The target was the type IV secretion protein Rhs from Nocardiopsis, or possibly one domain of it. Its site combined strands, loops and a short helical stretch, mixing aromatic and charged side chains.

Target sequence: MDGDRPYWGFLATAEDGGRTRVRSVLDGREEGPVWGSESSGELVLQGMLHHAYDQVGPWHEWDGTDHLLSETSYDALGNRITDRRLDDAGNVAHEERYDPVRLWRAPDTGEDRPAPWLWF

Starting binder, a 92-residue minibinder: PKAEVRAAVRELKSLVKNSDDPAEIAAAASVLIAALEALVPSLEPVDRDTLEQLIPHMRHLHRPGARSGFTRSERRKLRKAANFTEARFLPN

The predicted pose of the binder on its target:
């Protein structure tokens, strides 16, 4: 913790191509909403981060003109479930589904736990 | 088998850092997965169980998104899996 209080708020960073990414920070860790915009201010990215599992829940990309390009969904543990690309009419043009990923089962106790490799 | 795993770890870590080509990253991850599969029979039961759980996770993770390839977060997860492999199964 920095001083007696961890950082809590939003972190805006400039990215390649004139984009801006805003990330939520909780207890000094990236946690919560993420969005990105073009230099013009148009939304191009929206999603959610979890401090241990990274991308969780629904994630959306736009082309900068309010047309949705892709939807990706992640489970609560950060694993891809579906990946969709949309056409100009907003219909699903392509979709991939990913096999479910199970929780890590501790060999000694049989308990379901977050996977140990996530912290390396 | 450990030599193959060590080489595959090194290559995957290099590519997730340095490559913009999802096919290269996916191929390097596939090589590591295969090397891990070959290592499994030689391991003690706890380590074998750990790898048997890691391998399906890596098979899932090594598939790039159709539009986005590998995100920064996915590259980080692949690097973490490689780091874990190195620390757990390839100690110096």
């Amino acid at each position: 913790m920095d001083g007696d209080r961890p950082y809590w708020g939003f972190l805006a960073t400039a990215e390649d191509g004139g984009r801006t990414r805003v990330r939520s920070v909780l207890d000094g860790r990236e946690e919560g909403p993420v969005w990105g915009s073009e230099s013009s201010g148009e939304l191009v990215l929206q999603g959610m981060l979890h401090h241990a599992y990274d991308q969780v829940g629904p994630w959306h990309e736009w082309d900068g003109t309010d047309h949705l390009l892709s939807e990706t969904s992640y489970d609560a543990l950060g694993n891809r479930i579906t990946d969709r690309r949309l056409d100009d009419a907003g219909n699903v043009a392509h979709e991939e589904r990913y096999d479910p990923v199970r929780l890590w089962r501790a060999p000694d106790t049989g308990e379901d736990r977050p996977a140990p490799w996530l912290w390396f | 088998p450990k030599a193959e795993v060590r080489a595959a770890v090194r290559e995957l870590k290099s590519l997730v850092k340095n490559s913009d080509d999802p096919a290269e990253i996916a191929a390097a991850a596939s090589v590591l997965i295969a090397a891990l599969e070959a290592l499994v029979p030689s391991l003690e039961p706890v380590d074998r169980d750990t790898l048997e759980q890691l391998i399906p996770h890596m098979r899932h993770l090594h598939r790039p998104g159709a539009r986005s390839g590998f995100t920064r977060s996915e590259r980080r997860k692949l690097r973490k899996a490689a780091n874990f492999t190195e620390a757990r199964f390839l100690p110096n």

All structures and outcomes here were computed, and none was measured in an assay. Each step edited the best binder so far, called the reference.

In the first step, p.Thr50Trp with p.His57Asn was predicted to impair binding. In the binder's third helix, Thr50 had grazed target Trp117, while His57 had packed against it and formed a hydrogen bond. The variant could not be placed reliably, so crowding by tryptophan and loss of the histidine ring remained only possible causes.

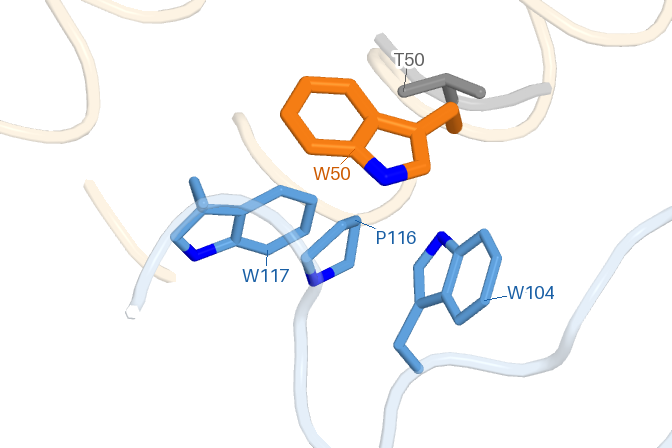
p.Thr50Trp, overlaid on the reference pose, with the old side chain gray, the new one orange and target Trp104, Pro116 and Trp117 blue. Throughout, dashed lines are the polar contacts of just the one model drawn; a bond that most other predictions lack is treated as absent in the text.

The p.His60Gln and p.Glu74Asp variant was expected to bind far more weakly than the reference. Binder His60 had nestled among target Asn79, Arg80, Tyr98 and Val101, hydrogen-bonding to the Arg80 backbone. Glu74, in the fourth helix, had formed a salt bridge with that arginine. No dependable pose emerged, but glutamine lacks a ring, and aspartate keeps the charge with less reach.

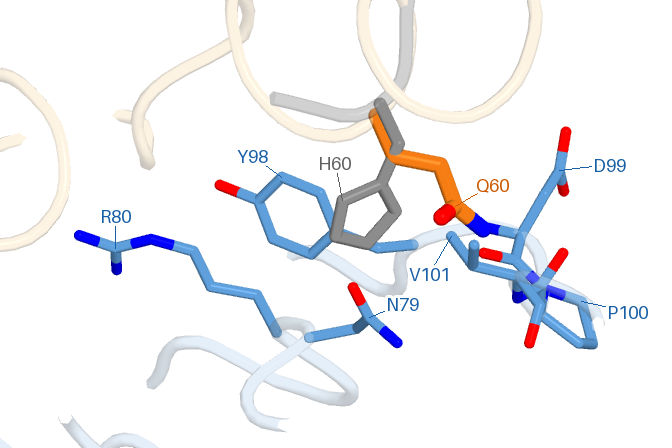
p.His60Gln, overlaid on the reference pose, near target Asn79, Arg80, Tyr98 and Val101.

With p.Arg79Lys and p.Phe84Tyr, the modelled binder engaged the target much less strongly, and its placement was uncertain. Binder Arg79 had made no lasting contact, whereas Phe84 had rested against target Pro116, Trp117 and Phe120. An added hydroxyl may have suited that nonpolar patch poorly.

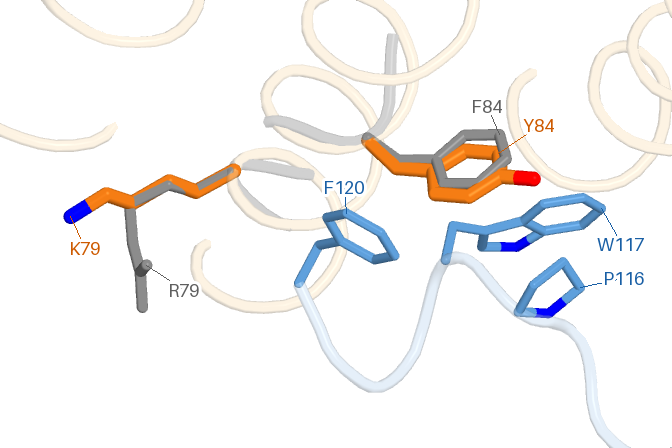
p.Phe84Tyr and p.Arg79Lys, overlaid on the reference pose, with target Pro116, Trp117 and Phe120.

Predicted affinity fell sharply for p.Arg72Ser with p.Phe84Leu. Serine removed a positive charge near target Arg23, which should have eased repulsion. Suspicion therefore fell on leucine, greasy but without phenylalanine's flat face, although no trustworthy pose was available to check this.

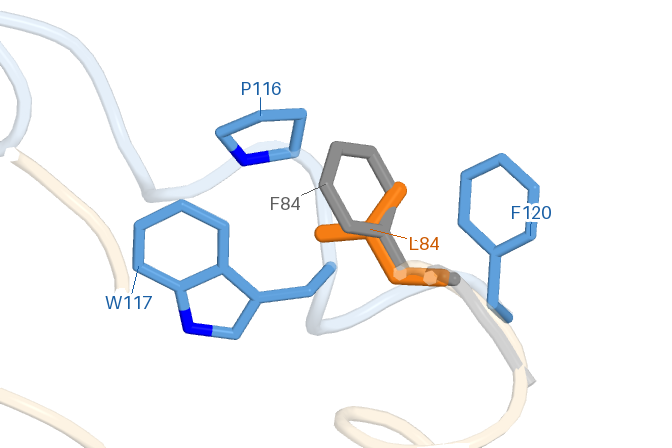
p.Phe84Leu, overlaid on the reference pose, beside target Pro116, Trp117 and Phe120.

For p.Gln53Arg with p.His57Asp, computed affinity was severely compromised. Binder Gln53 had lain against target Trp104 and Arg105, hydrogen-bonding to the latter's backbone. The variant's position was unresolved, but the edits could have set two arginines side by side and put a carboxylate against target Trp117.

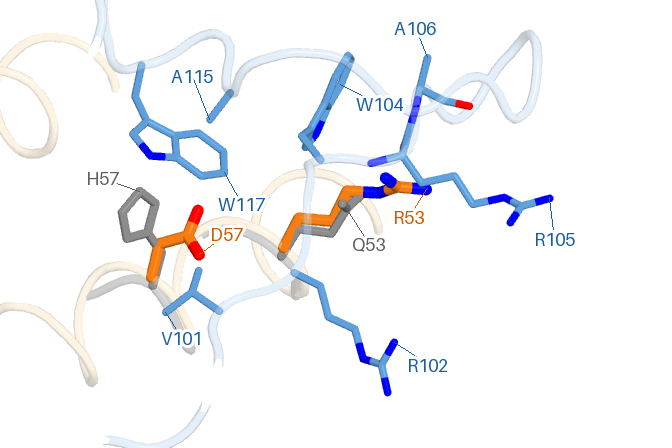
p.Gln53Arg and p.His57Asp, overlaid on the reference pose, near target Trp104, Arg105 and Trp117.

The pair p.Arg63Pro and p.Arg72Lys was expected to leave the binder on par with the reference. Pro63 still touched target Tyr98 but gave up the salt bridge to target Glu96. Lys72 made no persistent contact and no longer sat close to target Arg23, while binder Thr71 lost its packing on target Gln55. Either these changes mattered little or they cancelled. The starting design remained the reference.

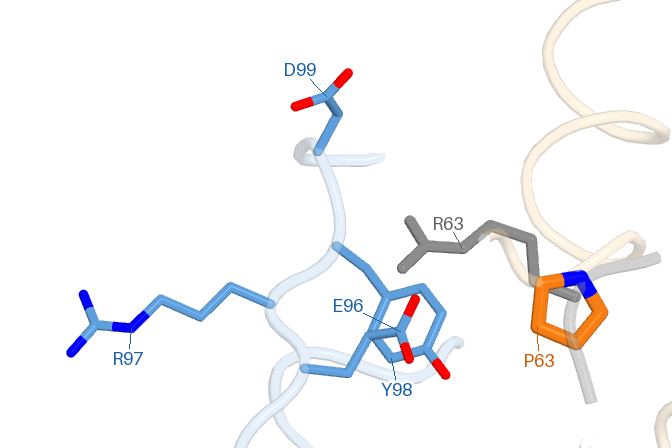
p.Arg63Pro beside target Glu96, Arg97 and Tyr98.

Together, p.Pro64Ala and p.Asn83Ser were predicted to improve binding. Binder Pro64 had made a backbone hydrogen bond to target Tyr98, whereas Ala64 packed against both Tyr98 and Arg80. Ser83 still lay on target Phe120 but lost asparagine's bond to its backbone. Elsewhere, binder Arg67 gained a salt bridge to target Glu96, binder Ser68 bonded to target Asp83, and binder His57 switched its hydrogen bond from target Trp117 to the Arg102 backbone. Removing proline may have let the third helix settle differently, though neither edit was tested alone. Both entered the reference.

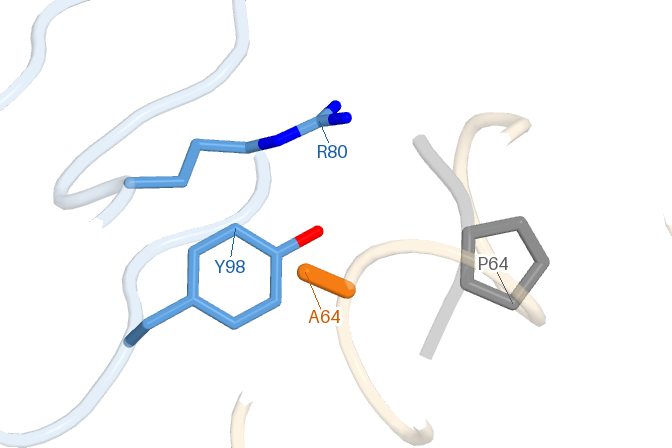
p.Pro64Ala with target Arg80 and Tyr98, the old binder overlaid on the new pose.

The p.Val40Ala and p.Arg67Lys variant was predicted to bind more strongly than this reference. Position 40, in the binder's second helix, had no regular target contact before or after. Lys67 preserved arginine's packing and salt bridge with target Glu96, and binder Arg79 gained a hydrogen bond to the backbone of target Phe120. The edited residues' own contacts did not explain the gain. Both edits were carried forward.

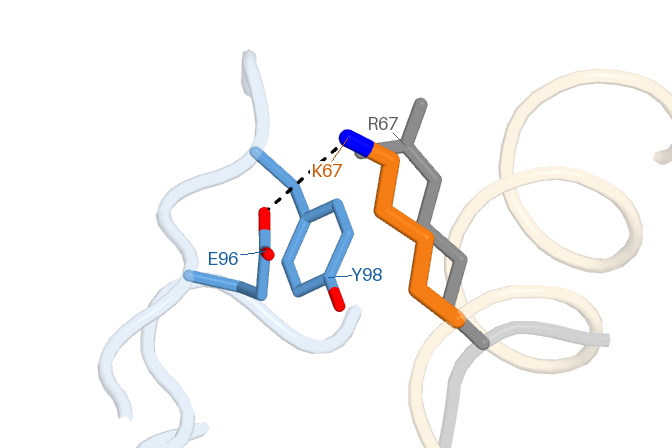
p.Arg67Lys next to target Glu96 and Tyr98.

With p.Asp49Glu and p.His60Ser, the modelled binder engaged the target less strongly. The longer Glu49 turned glancing contacts into a salt bridge with target Arg105 and packing on Pro107. Ser60, however, only brushed target Asp99 and Val101, losing histidine's broad packing and its bonds to the target backbone. Binder Arg63, Ala64 and Ser68 also lost contacts. Emptying this niche apparently cost more than the new polar contacts, here and elsewhere, returned.

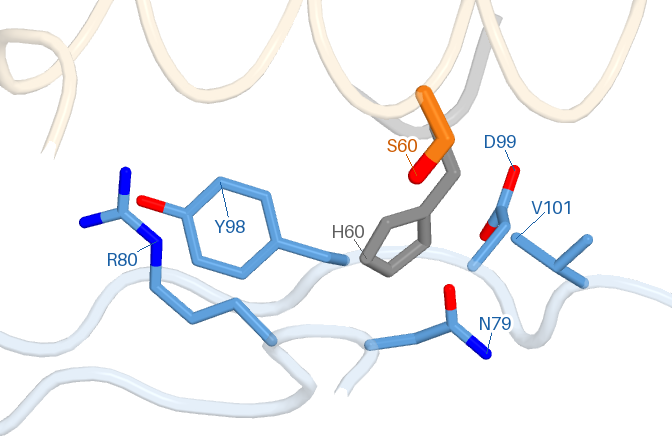
p.His60Ser among target Asn79, Arg80, Tyr98, Asp99 and Val101.

Computed affinity dropped steeply for p.Val46Leu with p.Glu74Met, and no reliable pose was found. Binder Val46 had only skimmed target Pro107. Methionine, being uncharged, could not replace Glu74's salt bridge to target Arg80, making it the likelier cause.

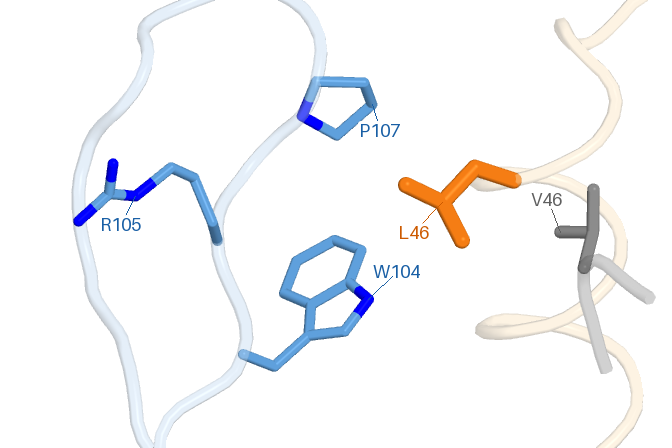
p.Val46Leu near target Trp104, Arg105 and Pro107.

For p.Gln53Ile with p.Arg79His, predicted affinity was heavily compromised. Ile53 packed on target Trp104 and Trp117 but lost glutamine's hydrogen bond to the Arg105 backbone. His79 likewise lost the bond to target Phe120. Hydrophobic contact seemed a poor substitute for these polar links, though their shares could not be separated.

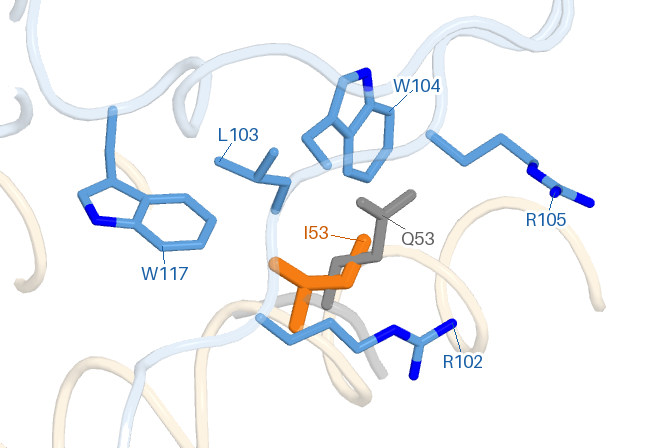
p.Gln53Ile with target Trp104, Arg105 and Trp117.

The pair p.Ser73Asn and p.Glu74Ser was expected to make a far poorer binder. Asn73 kept serine's contact with target Asp54 and added packing and a hydrogen bond at target Tyr53. Ser74, however, lost the salt bridge to target Arg80, and the binder's neighbouring loop lost hydrogen bonds from Gly69 to target Arg80 and from Thr71 to target Gln55. This suggested that Glu74 helped anchor the region.

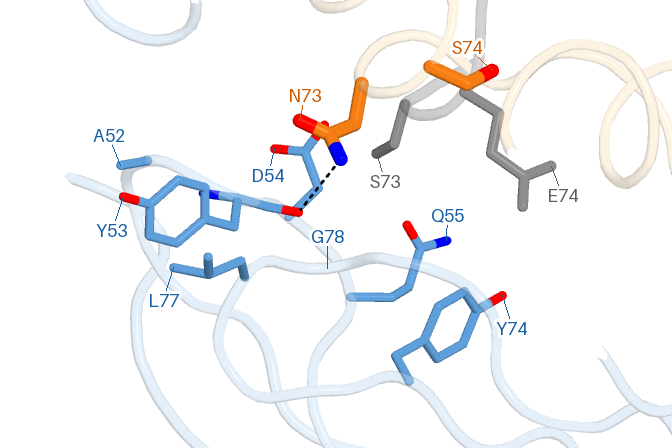
p.Ser73Asn and p.Glu74Ser near target Tyr53, Asp54 and Gln55.

Combining p.Ser83Arg and p.Phe84Tyr was predicted to weaken binding. Arg83 kept the packing on target Phe120 and gained a bond to its backbone, while binder Arg79 lost its own. Tyr84 touched the same three target residues as phenylalanine. The contacts offered no clear explanation, though a cost for the hydroxyl would fit the earlier tyrosine variant.

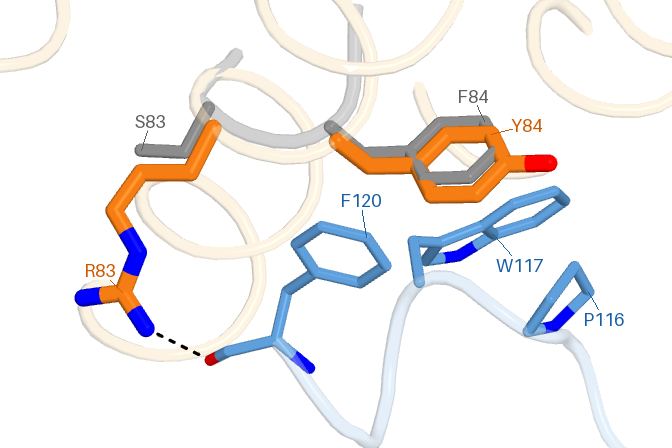
p.Phe84Tyr and p.Ser83Arg against target Pro116, Trp117 and Phe120.

The p.Arg72Glu and p.Arg79Trp variant was expected to bind more strongly than the reference. Binder Arg72 had sat near target Arg21 and Arg23, so reversing its charge plausibly relieved repulsion, although Glu72 formed no stable contact. Trp79 had none either, giving up the bond to target Phe120, which was evidently dispensable here. Binder Val46 gained packing on target Pro107, while binder His60 lost a bond to the target Asp99 backbone. Both edits joined the reference, with the credit undivided.

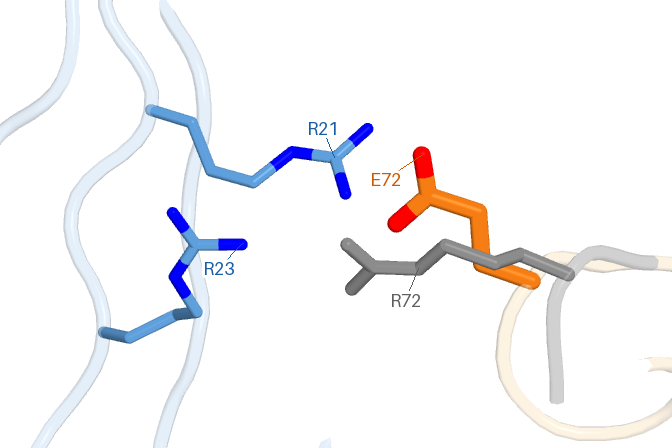
p.Arg72Glu near target Arg21 and Arg23.

With p.Leu54Thr and p.Glu74Met, the modelled binder engaged the target far less strongly and had no well-defined pose. Threonine offered less nonpolar surface than Leu54 had presented to target Trp117, and methionine again removed the charge that paired with target Arg80.

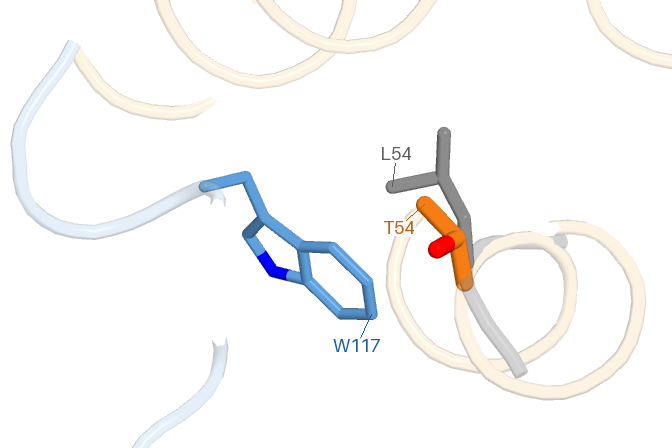
p.Leu54Thr, overlaid on the reference pose, beside target Trp117.

Predicted affinity decreased greatly for p.His60Ile with p.Phe84Tyr. Ile60 packed on target Asp99 and Val101 but lost histidine's contacts with Asn79 and Arg80, including the backbone hydrogen bond. Binder Val46, Arg63 and Ala64 lost packing too, despite gains at Asp49 and His57. Tyr84 again kept its neighbours. Hydrophobic bulk seemed unable to stand in for histidine, though tyrosine may have contributed.

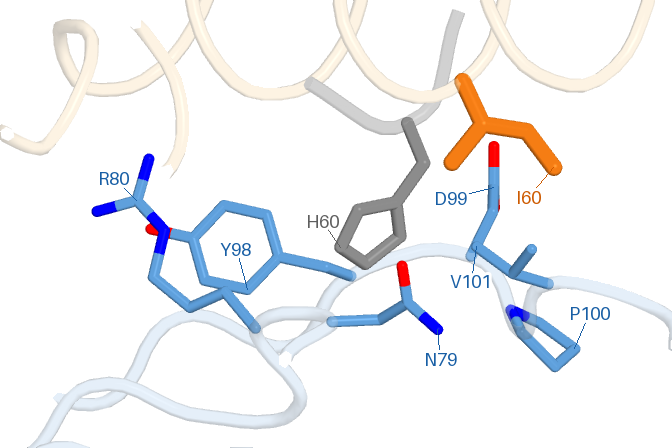
p.His60Ile among target Asn79, Arg80, Asp99 and Val101.

The best design thus carried p.Val40Ala, p.Pro64Ala, p.Arg67Lys, p.Arg72Glu, p.Arg79Trp and p.Asn83Ser. It was predicted to bind far better than the starting design, with a confidently modelled interface.

Final binder: PKAEVRAAVRELKSLVKNSDDPAEIAAAASVLIAALEALAPSLEPVDRDTLEQLIPHMRHLHRAGAKSGFTESERRKLWKAASFTEARFLPN

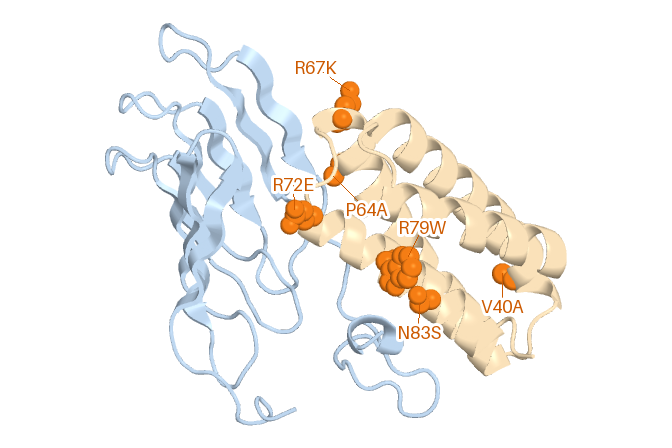
The final complex, with the target pale blue, the binder pale orange and side chains that differ from the start as orange spheres.

Because edits came in pairs, each positional lesson was an inference. The predictions favored binder His60, whose ring both packed and hydrogen-bonded at target Arg80, and Glu74, whose long acidic side chain paired with the same arginine. Around target Trp117 and Phe120 they favored nonpolar and ring surfaces from binder Leu54, His57 and Phe84, with Gln53 bonding to the target Arg105 backbone nearby. Small residues at binder positions 64 and 83, a positive charge at 67 facing target Glu96, and an acid at 72 near the target's arginines accompanied the gains. The predictions argued against shortening or neutralizing Glu74, replacing either histidine or Gln53, putting tyrosine or leucine at 84, and trading these anchors for extra contacts at the rim.